The target was a bacterial arsenate reductase, an enzyme that reduces arsenate to arsenite. The site on it comprised a strand, the loop following that strand, and a neighbouring loop and helix near the N-terminus.

Target sequence: MQFIEYPKCSTCIKARKYLEAKNVTFIDRHIHVDTPTADELKRWIPLSGLTVEQFFNTSGKVYRDNNYKEKLKIMSYDEKIKALSENGMLIKRPLLVSDTKVLVGFKESAYEEIAREMNHES

Starting nanobody (VHH): QLQLVESGGGLVQAGGSMRLSCAASGSISLHTYGWHRQAPGKQRELVAAIGIVRTKYDDSVKGRFTISRDNTKNTVYLQMNSLKVEDTAVYYCARGEYSYRDDWDYWGQGTQVTVSS

In silico complex, binder last:
Amino acid sequence: MQFIEYPKCSTCIKARKYLEAKNVTFIDRHIHVDTPTADELKRWIPLSGLTVEQFFNTSGKVYRDNNYKEKLKIMSYDEKIKALSENGMLIKRPLLVSDTKVLVGFKESAYEEIAREMNHES
Amino acid sequence: QLQLVESGGGLVQAGGSMRLSCAASGSISLHTYGWHRQAPGKQRELVAAIGIVRTKYDDSVKGRFTISRDNTKNTVYLQMNSLKVEDTAVYYCARGEYSYRDDWDYWGQGTQVTVSS
């Protein structure tokens, strides 16, 4: 299971502490240093049940400074994927990635369900 | 408790090559590792980082330095080519330990790299 996070983000800190308290083993990826690849995003977005647009960090500086609010209206799916993969600060965080589910942001109930599934299999 | 030990530093002429090693006392497979450097009177700076999937380089070293890892040997490497006098510094290995205070934890003791003209 992979946890993609930004260390200074309060939501990421809450999510990380939750996983650690549940003794969940995870690969810890820094969203800026170890950014999801285009191939990873193409696999993960369907597993999330969300649209590609919902992966954009609309409250972030990169999003605002580059006018993504307007750019997204004319970008193709592949252009959106490429943009996310080229700058991890553009991606909503944290991401929690399992073989069957991708969670965007932190919802304790969704994290609890994944933690139960991981502990059951072990 | 994780321990990191750097080696491979020394004196080299400008234009030369050198390889640094960072030996870990435990598994490195789940975390990001970085090479940092500190020149006299300057702040420590990230030179290169290696995650699970990606690598990242400071612009001053792109095309000259290569970070790599061997998870079976618990070792992180920095291959330095086309060395310049301004690359002279103490080089430190660190593990990415993500907290609200720092992005890096578990630092090595450092190894001196001196590039002579």

All structures and outcomes here were predicted by computation, and none was checked by experiment. Numbering is sequential along each chain and follows no antibody scheme. Every swap was made in the binder, on the best design so far, called the parent sequence.

The first mutant combined G96I and Y100S in CDR3. G96 had no steady contact, while Y100 rested against target I13. The mutant scored far above the start and became the parent sequence. I96 packed on target H30, and S100 made no lasting contact. Binder Y98 gained packing on target R16 and a hydrogen bond to the H30 backbone, while binder E97 lost its salt bridge to R16. Filling the space beside H30 may have helped, but neither swap was tried alone.

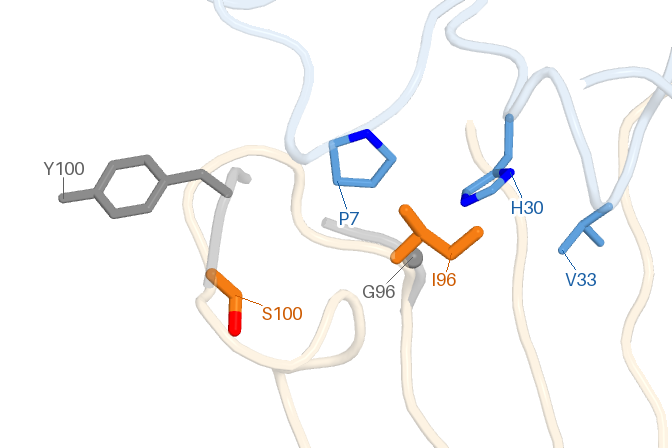
G96I and Y100S near target P7, H30 and V33, with the old binder laid onto the new pose, old side chains gray, new ones orange and target residues blue. These views use one predicted model apiece and draw its polar contacts as dashes; the text goes by what most predictions agree on, which may be fewer bonds.

I96D and Y98F came next. I96 touched target H30, and Y98 lay against target E5, Y6, P7, R16, D28 and H30, hydrogen bonding to the H30 backbone. The result was expected to be a much weaker binder. D96 only grazed target P7 and H30, while F98 kept most of the packing but lost the H30 bond. Either the new charge or the missing hydroxyl could have been responsible.

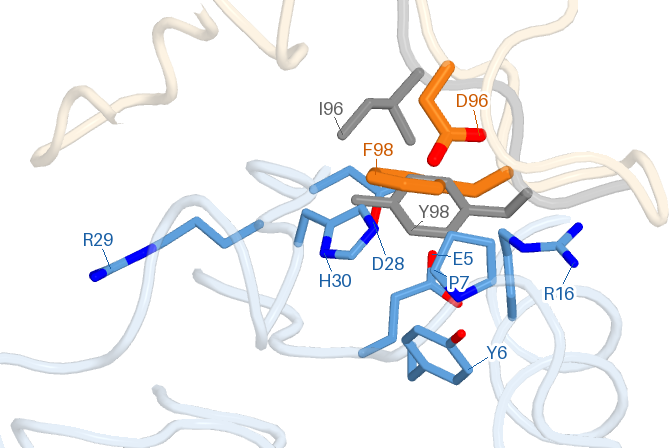
I96D and Y98F with target E5, P7, R16, D28 and H30.

Y98R replaced the same broadly packed tyrosine on its own. It scored far below the parent sequence. R98 merely brushed target P7, K8 and R16, suggesting that a flexible, positive side chain could not substitute for a flat ring among these partly basic neighbours.

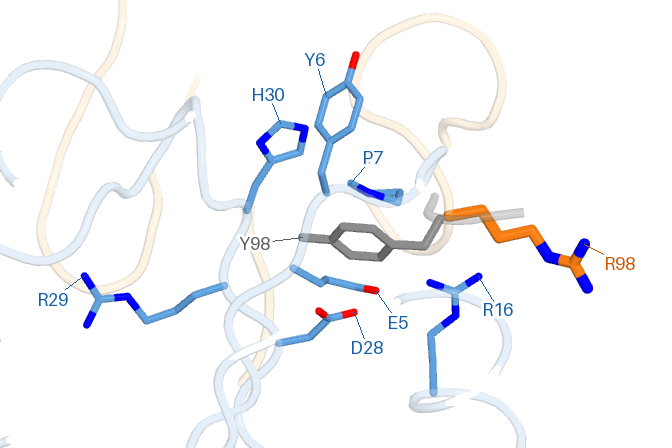
Y98R with target E5, P7, R16, D28 and H30.

In CDR2, R54Y changed an arginine that packed on target D34, T35 and T37. Its backbone hydrogen bonded to D34, and its side chain to the backbone of target T35, P36 and S85. The swap was expected to hurt greatly. The mutant could not be placed reliably on the target, perhaps because tyrosine cannot reproduce arginine's fan of hydrogen bond donors.

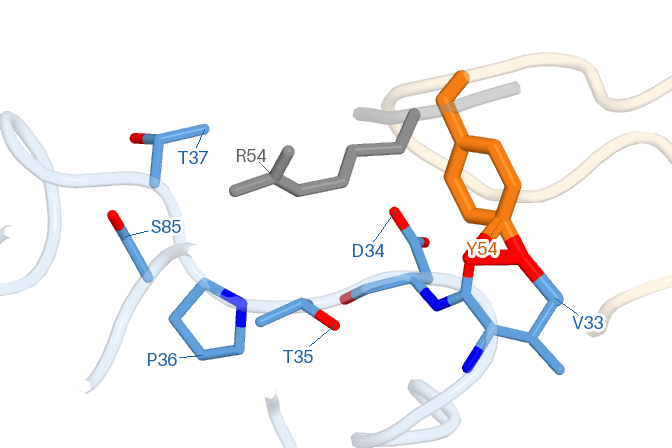
R54Y with target D34, T35, P36, T37 and S85.

Another mutant paired R54Y with Y98E, replacing both the arginine on the target's D34 loop and the tyrosine between target P7 and H30. It scored far below the parent sequence. No dependable binding arrangement emerged, and since R54Y alone had done the same, the effect of Y98E could not be separated.

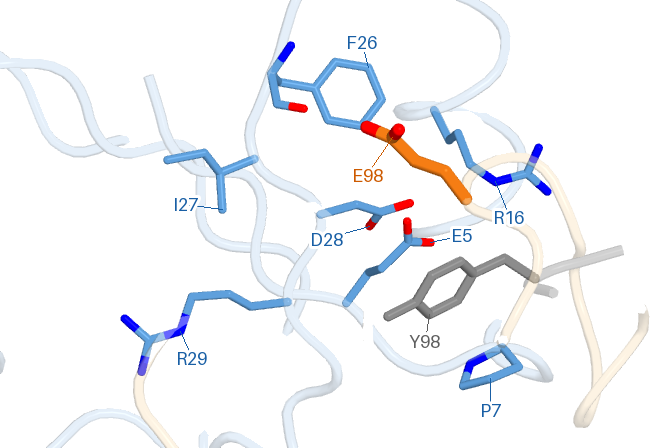
Y98E, laid onto the earlier design's pose, with target E5, P7, R16 and D28.

I96V and S99G shortened a residue packed on target H30 and one that grazed target R16. Together they were expected to help, and both were carried forward. V96 still met H30, and G99 lightly touched target I13. Binder T32 gained packing on H30, and binder D103 formed a salt bridge with target K8. The smaller residues may have let CDR3 settle more closely.

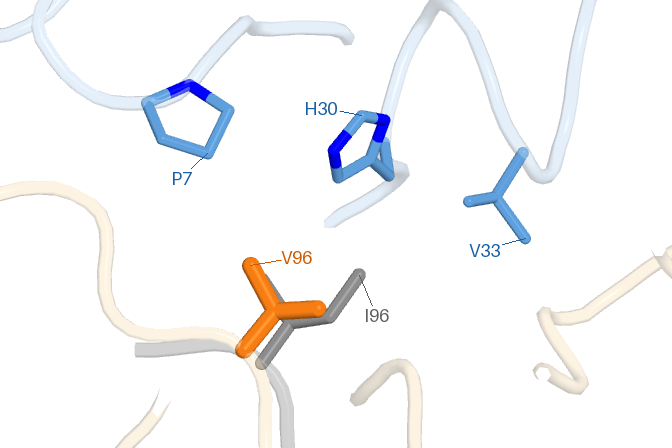
I96V with target P7, H30 and V33.

R54T and G99S altered the arginine bonded to the target's D34 loop and the glycine near target I13. A far weaker binder was expected. Its position on the target was uncertain. Serine at 99 had been compatible with earlier parent sequences, so losing the arginine was the likelier cause.

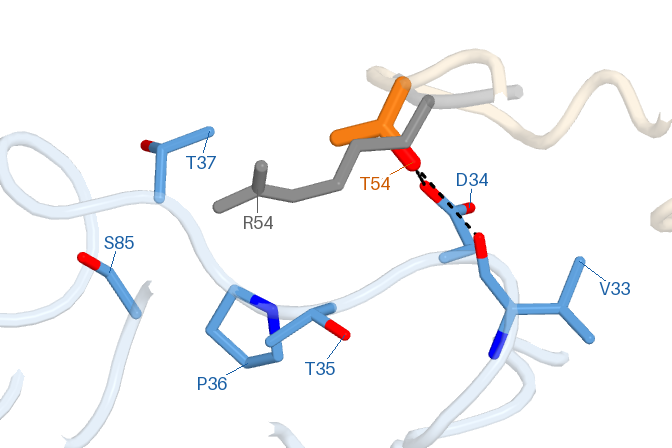
R54T with target D34, T35, P36, T37 and S85.

E97N removed the charge from a residue that only skimmed target P7. This mutant scored above the parent sequence and replaced it. N97 touched P7 just as lightly, while packing was lost between binder T32 and target V33 and between binder D103 and P7. These contacts did not explain the gain.

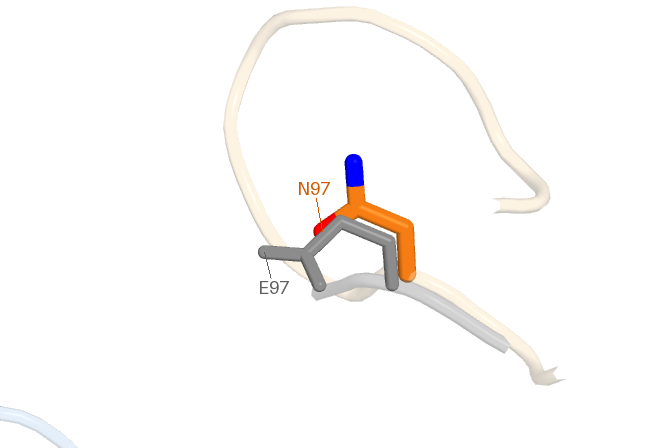
E97N, with no target residue close enough to be drawn.

A49L enlarged a CDR2 residue that sat against target V33. The swap was expected to hurt. L49 still met V33, but binder V96 lost target H30 and binder Y98 lost target Y6, so the added bulk may have displaced CDR3.

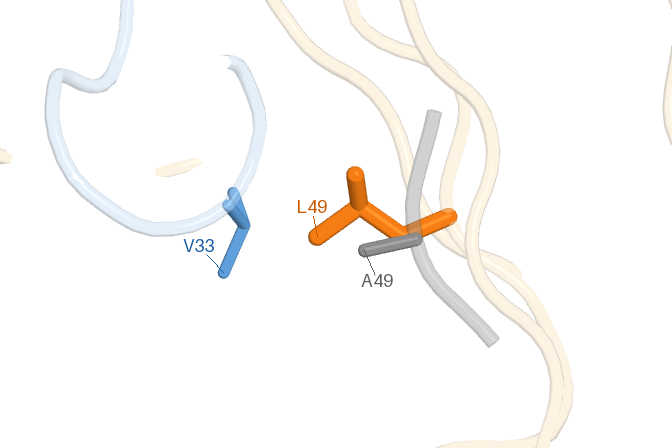
A49L with target V33.

L30W and D103Q were tried together. In CDR1, L30 packed on target I27 and shared a backbone hydrogen bond with target D28, while D103 paired with target K8. The mutant scored far below the parent sequence. W30 stayed on I27 without the backbone bond, Q103 touched K8 without a salt bridge, and binder I52 lost target I27 and R29. The large tryptophan possibly disturbed the fit along the target strand, though it was not tested alone.

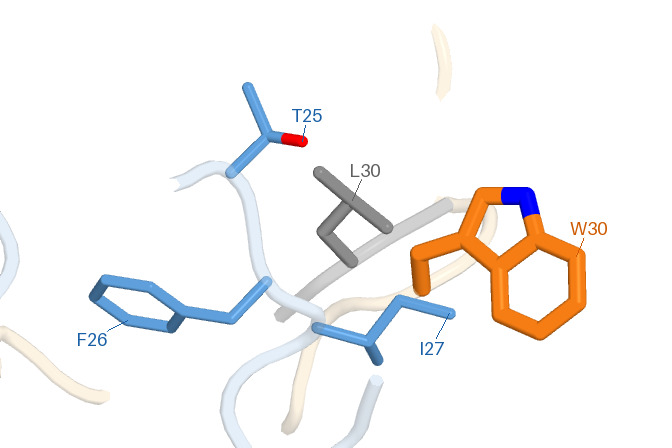
L30W with target T25, F26 and I27.

L30D and R101E changed that same leucine on target I27 and D28, along with an arginine whose backbone bonded to target K8. The pair scored about level with the parent sequence, which was retained. D30 and E101 preserved those contacts, probably because backbone hydrogen bonds can survive very different side chains.

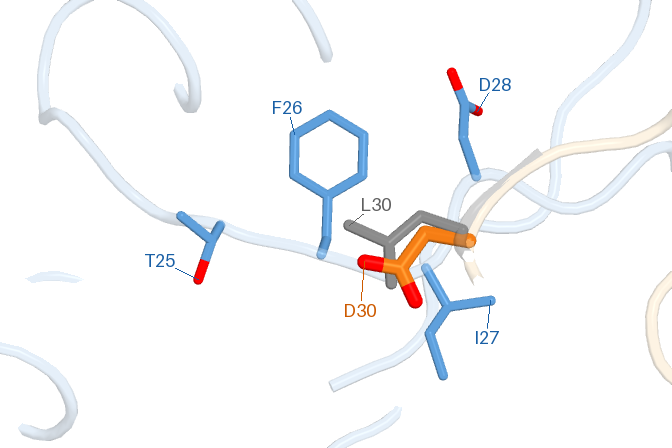
L30D with target T25, F26, I27 and D28.

R54N and R101A replaced the arginines that met the target's D34 loop and K8, respectively. This mutant was expected to be a weaker binder. A101 kept its backbone bond. N54 hydrogen bonded to target D34 and T35 but no longer reached P36, T37 or S85. Asparagine seemed to supply part of arginine's polar chemistry without its length.

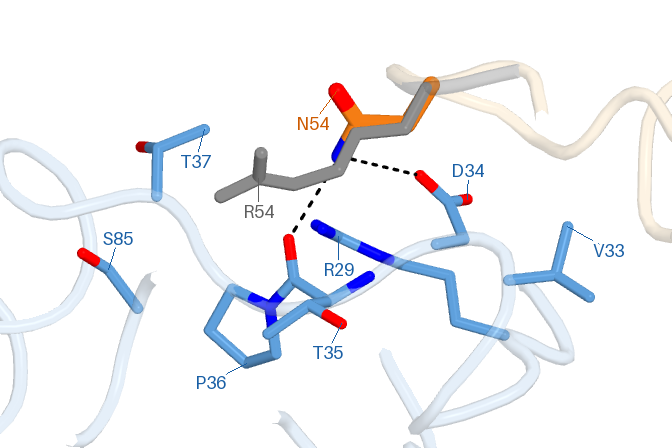
R54N with target D34, T35, P36, T37 and S85.

K56N and G99K involved a lysine resting on target V33 and a glycine that by now shared a backbone hydrogen bond with target K8. The combination was expected to hurt badly. N56 stayed on V33, whereas K99 gave up the K8 bond for packing on target R16 and a salt bridge with target E20. The new ion pair may have drawn CDR3 out of a better arrangement, although K56N could also have contributed.

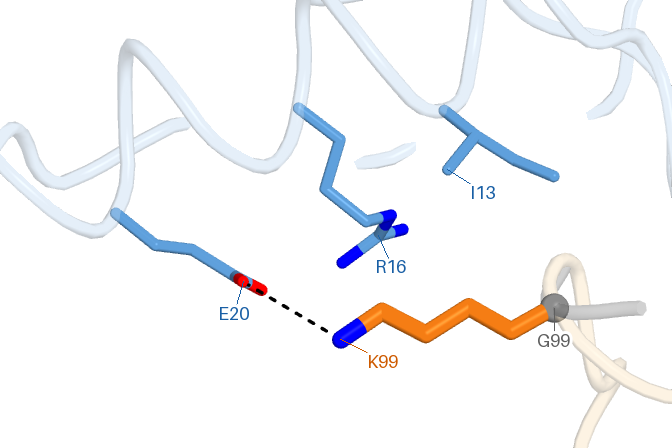
G99K with target I13, R16 and E20.

R54L put a nonpolar side chain in place of the arginine bonded to target T35, P36 and S85. It scored far below the parent sequence. L54 kept its backbone bond to target D34 and packed on D34 and T35, but the side-chain hydrogen bonds were gone. Packing alone was apparently insufficient here.

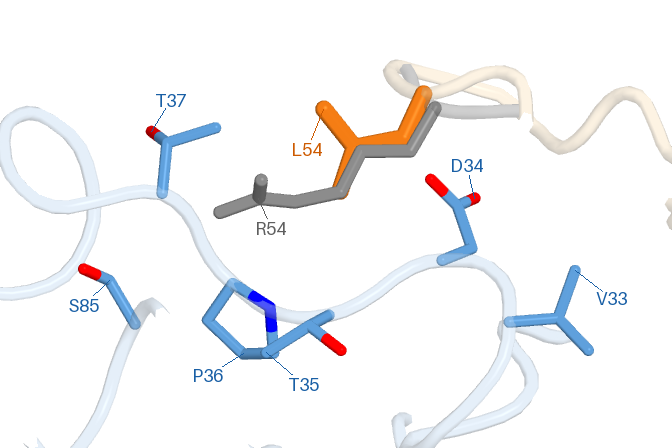
R54L with target D34, T35, P36, T37 and S85.

V53W was combined with Y98N. V53 packed on target R29 and bonded through its backbone to target D34, while Y98 spanned target E5, Y6, P7, D28 and H30. A much weaker binder was expected. W53 added packing on target Q2 and D34, but binder I52 lost R29. N98 hydrogen bonded to E5 and D28 and touched target R16, without the ring's broad coverage. That loss resembled Y98R, though the tryptophan may also have hurt.

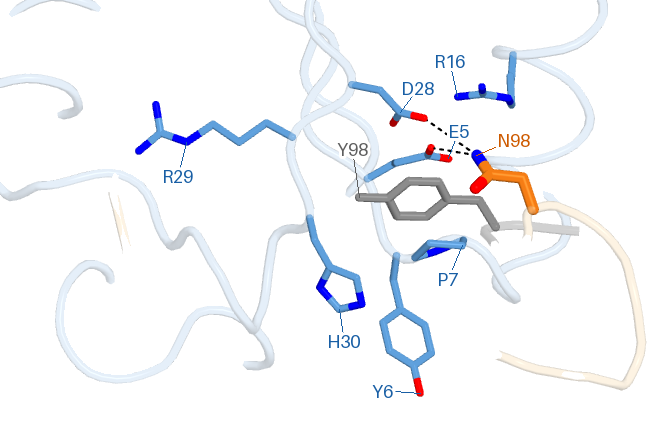
Y98N with target E5, Y6, P7, R16, D28 and H30.

D103G removed the side chain that formed a salt bridge with target K8. It was expected to make little difference and was not carried forward. G103 only grazed target P7, and binder R101 lost its bond to K8. Meanwhile, binder T32 gained packing on target V33, and binder Y98 bonded to the backbone of target R29. Either the salt bridge mattered little or these gains offset it.

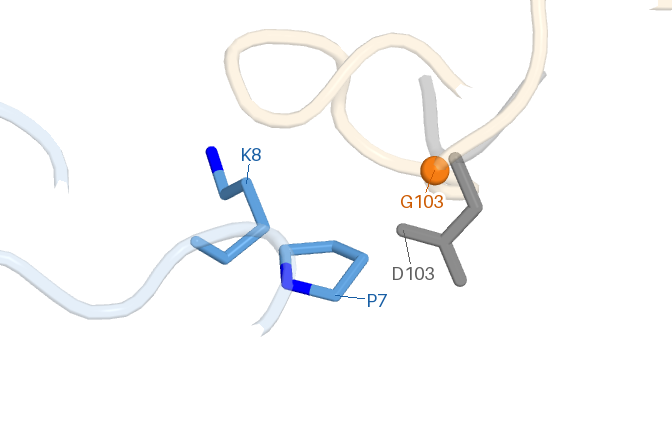
D103G with target P7 and K8.

The best design overall was the parent sequence established by E97N. It carried G96V, E97N, S99G and Y100S relative to the start, scored far above it, and had a confidently predicted interface.

Final sequence: QLQLVESGGGLVQAGGSMRLSCAASGSISLHTYGWHRQAPGKQRELVAAIGIVRTKYDDSVKGRFTISRDNTKNTVYLQMNSLKVEDTAVYYCARVNYGSRDDWDYWGQGTQVTVSS

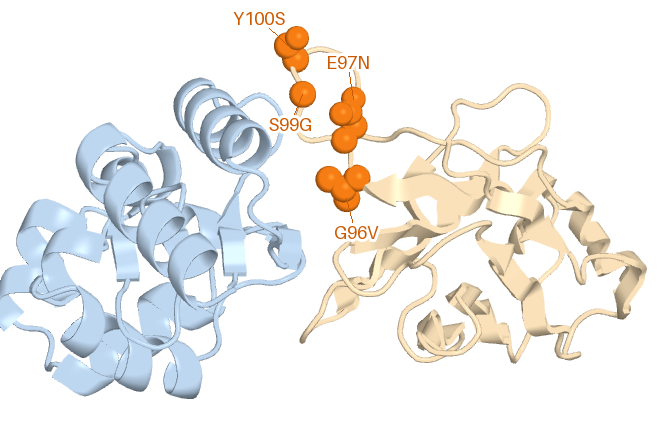
The whole final complex, with the target pale blue, the binder pale orange and side chains that differ from the start as orange spheres.

For this target, the predictions favored an interface carried by binder R54 and Y98. Position 54 called for a long hydrogen bond donor that reached the backbone of target T35, P36 and S85, and asparagine was the least damaging substitute. Position 98 was best served by tyrosine, with its ring across the target's P7 and H30 patch and its hydroxyl available to the H30 backbone. Around these, the favored binder had a modest hydrophobic residue at 96, asparagine at 97, glycine at 99 and alanine at 49. Backbone contacts at binder 30 and 101 tolerated acidic side chains, and the salt bridge from 103 appeared dispensable. The predictions argued against replacing R54 or Y98, enlarging position 49 and, less certainly because those swaps came in pairs, placing tryptophan at 30 or 53 or a charge at 96 or 99.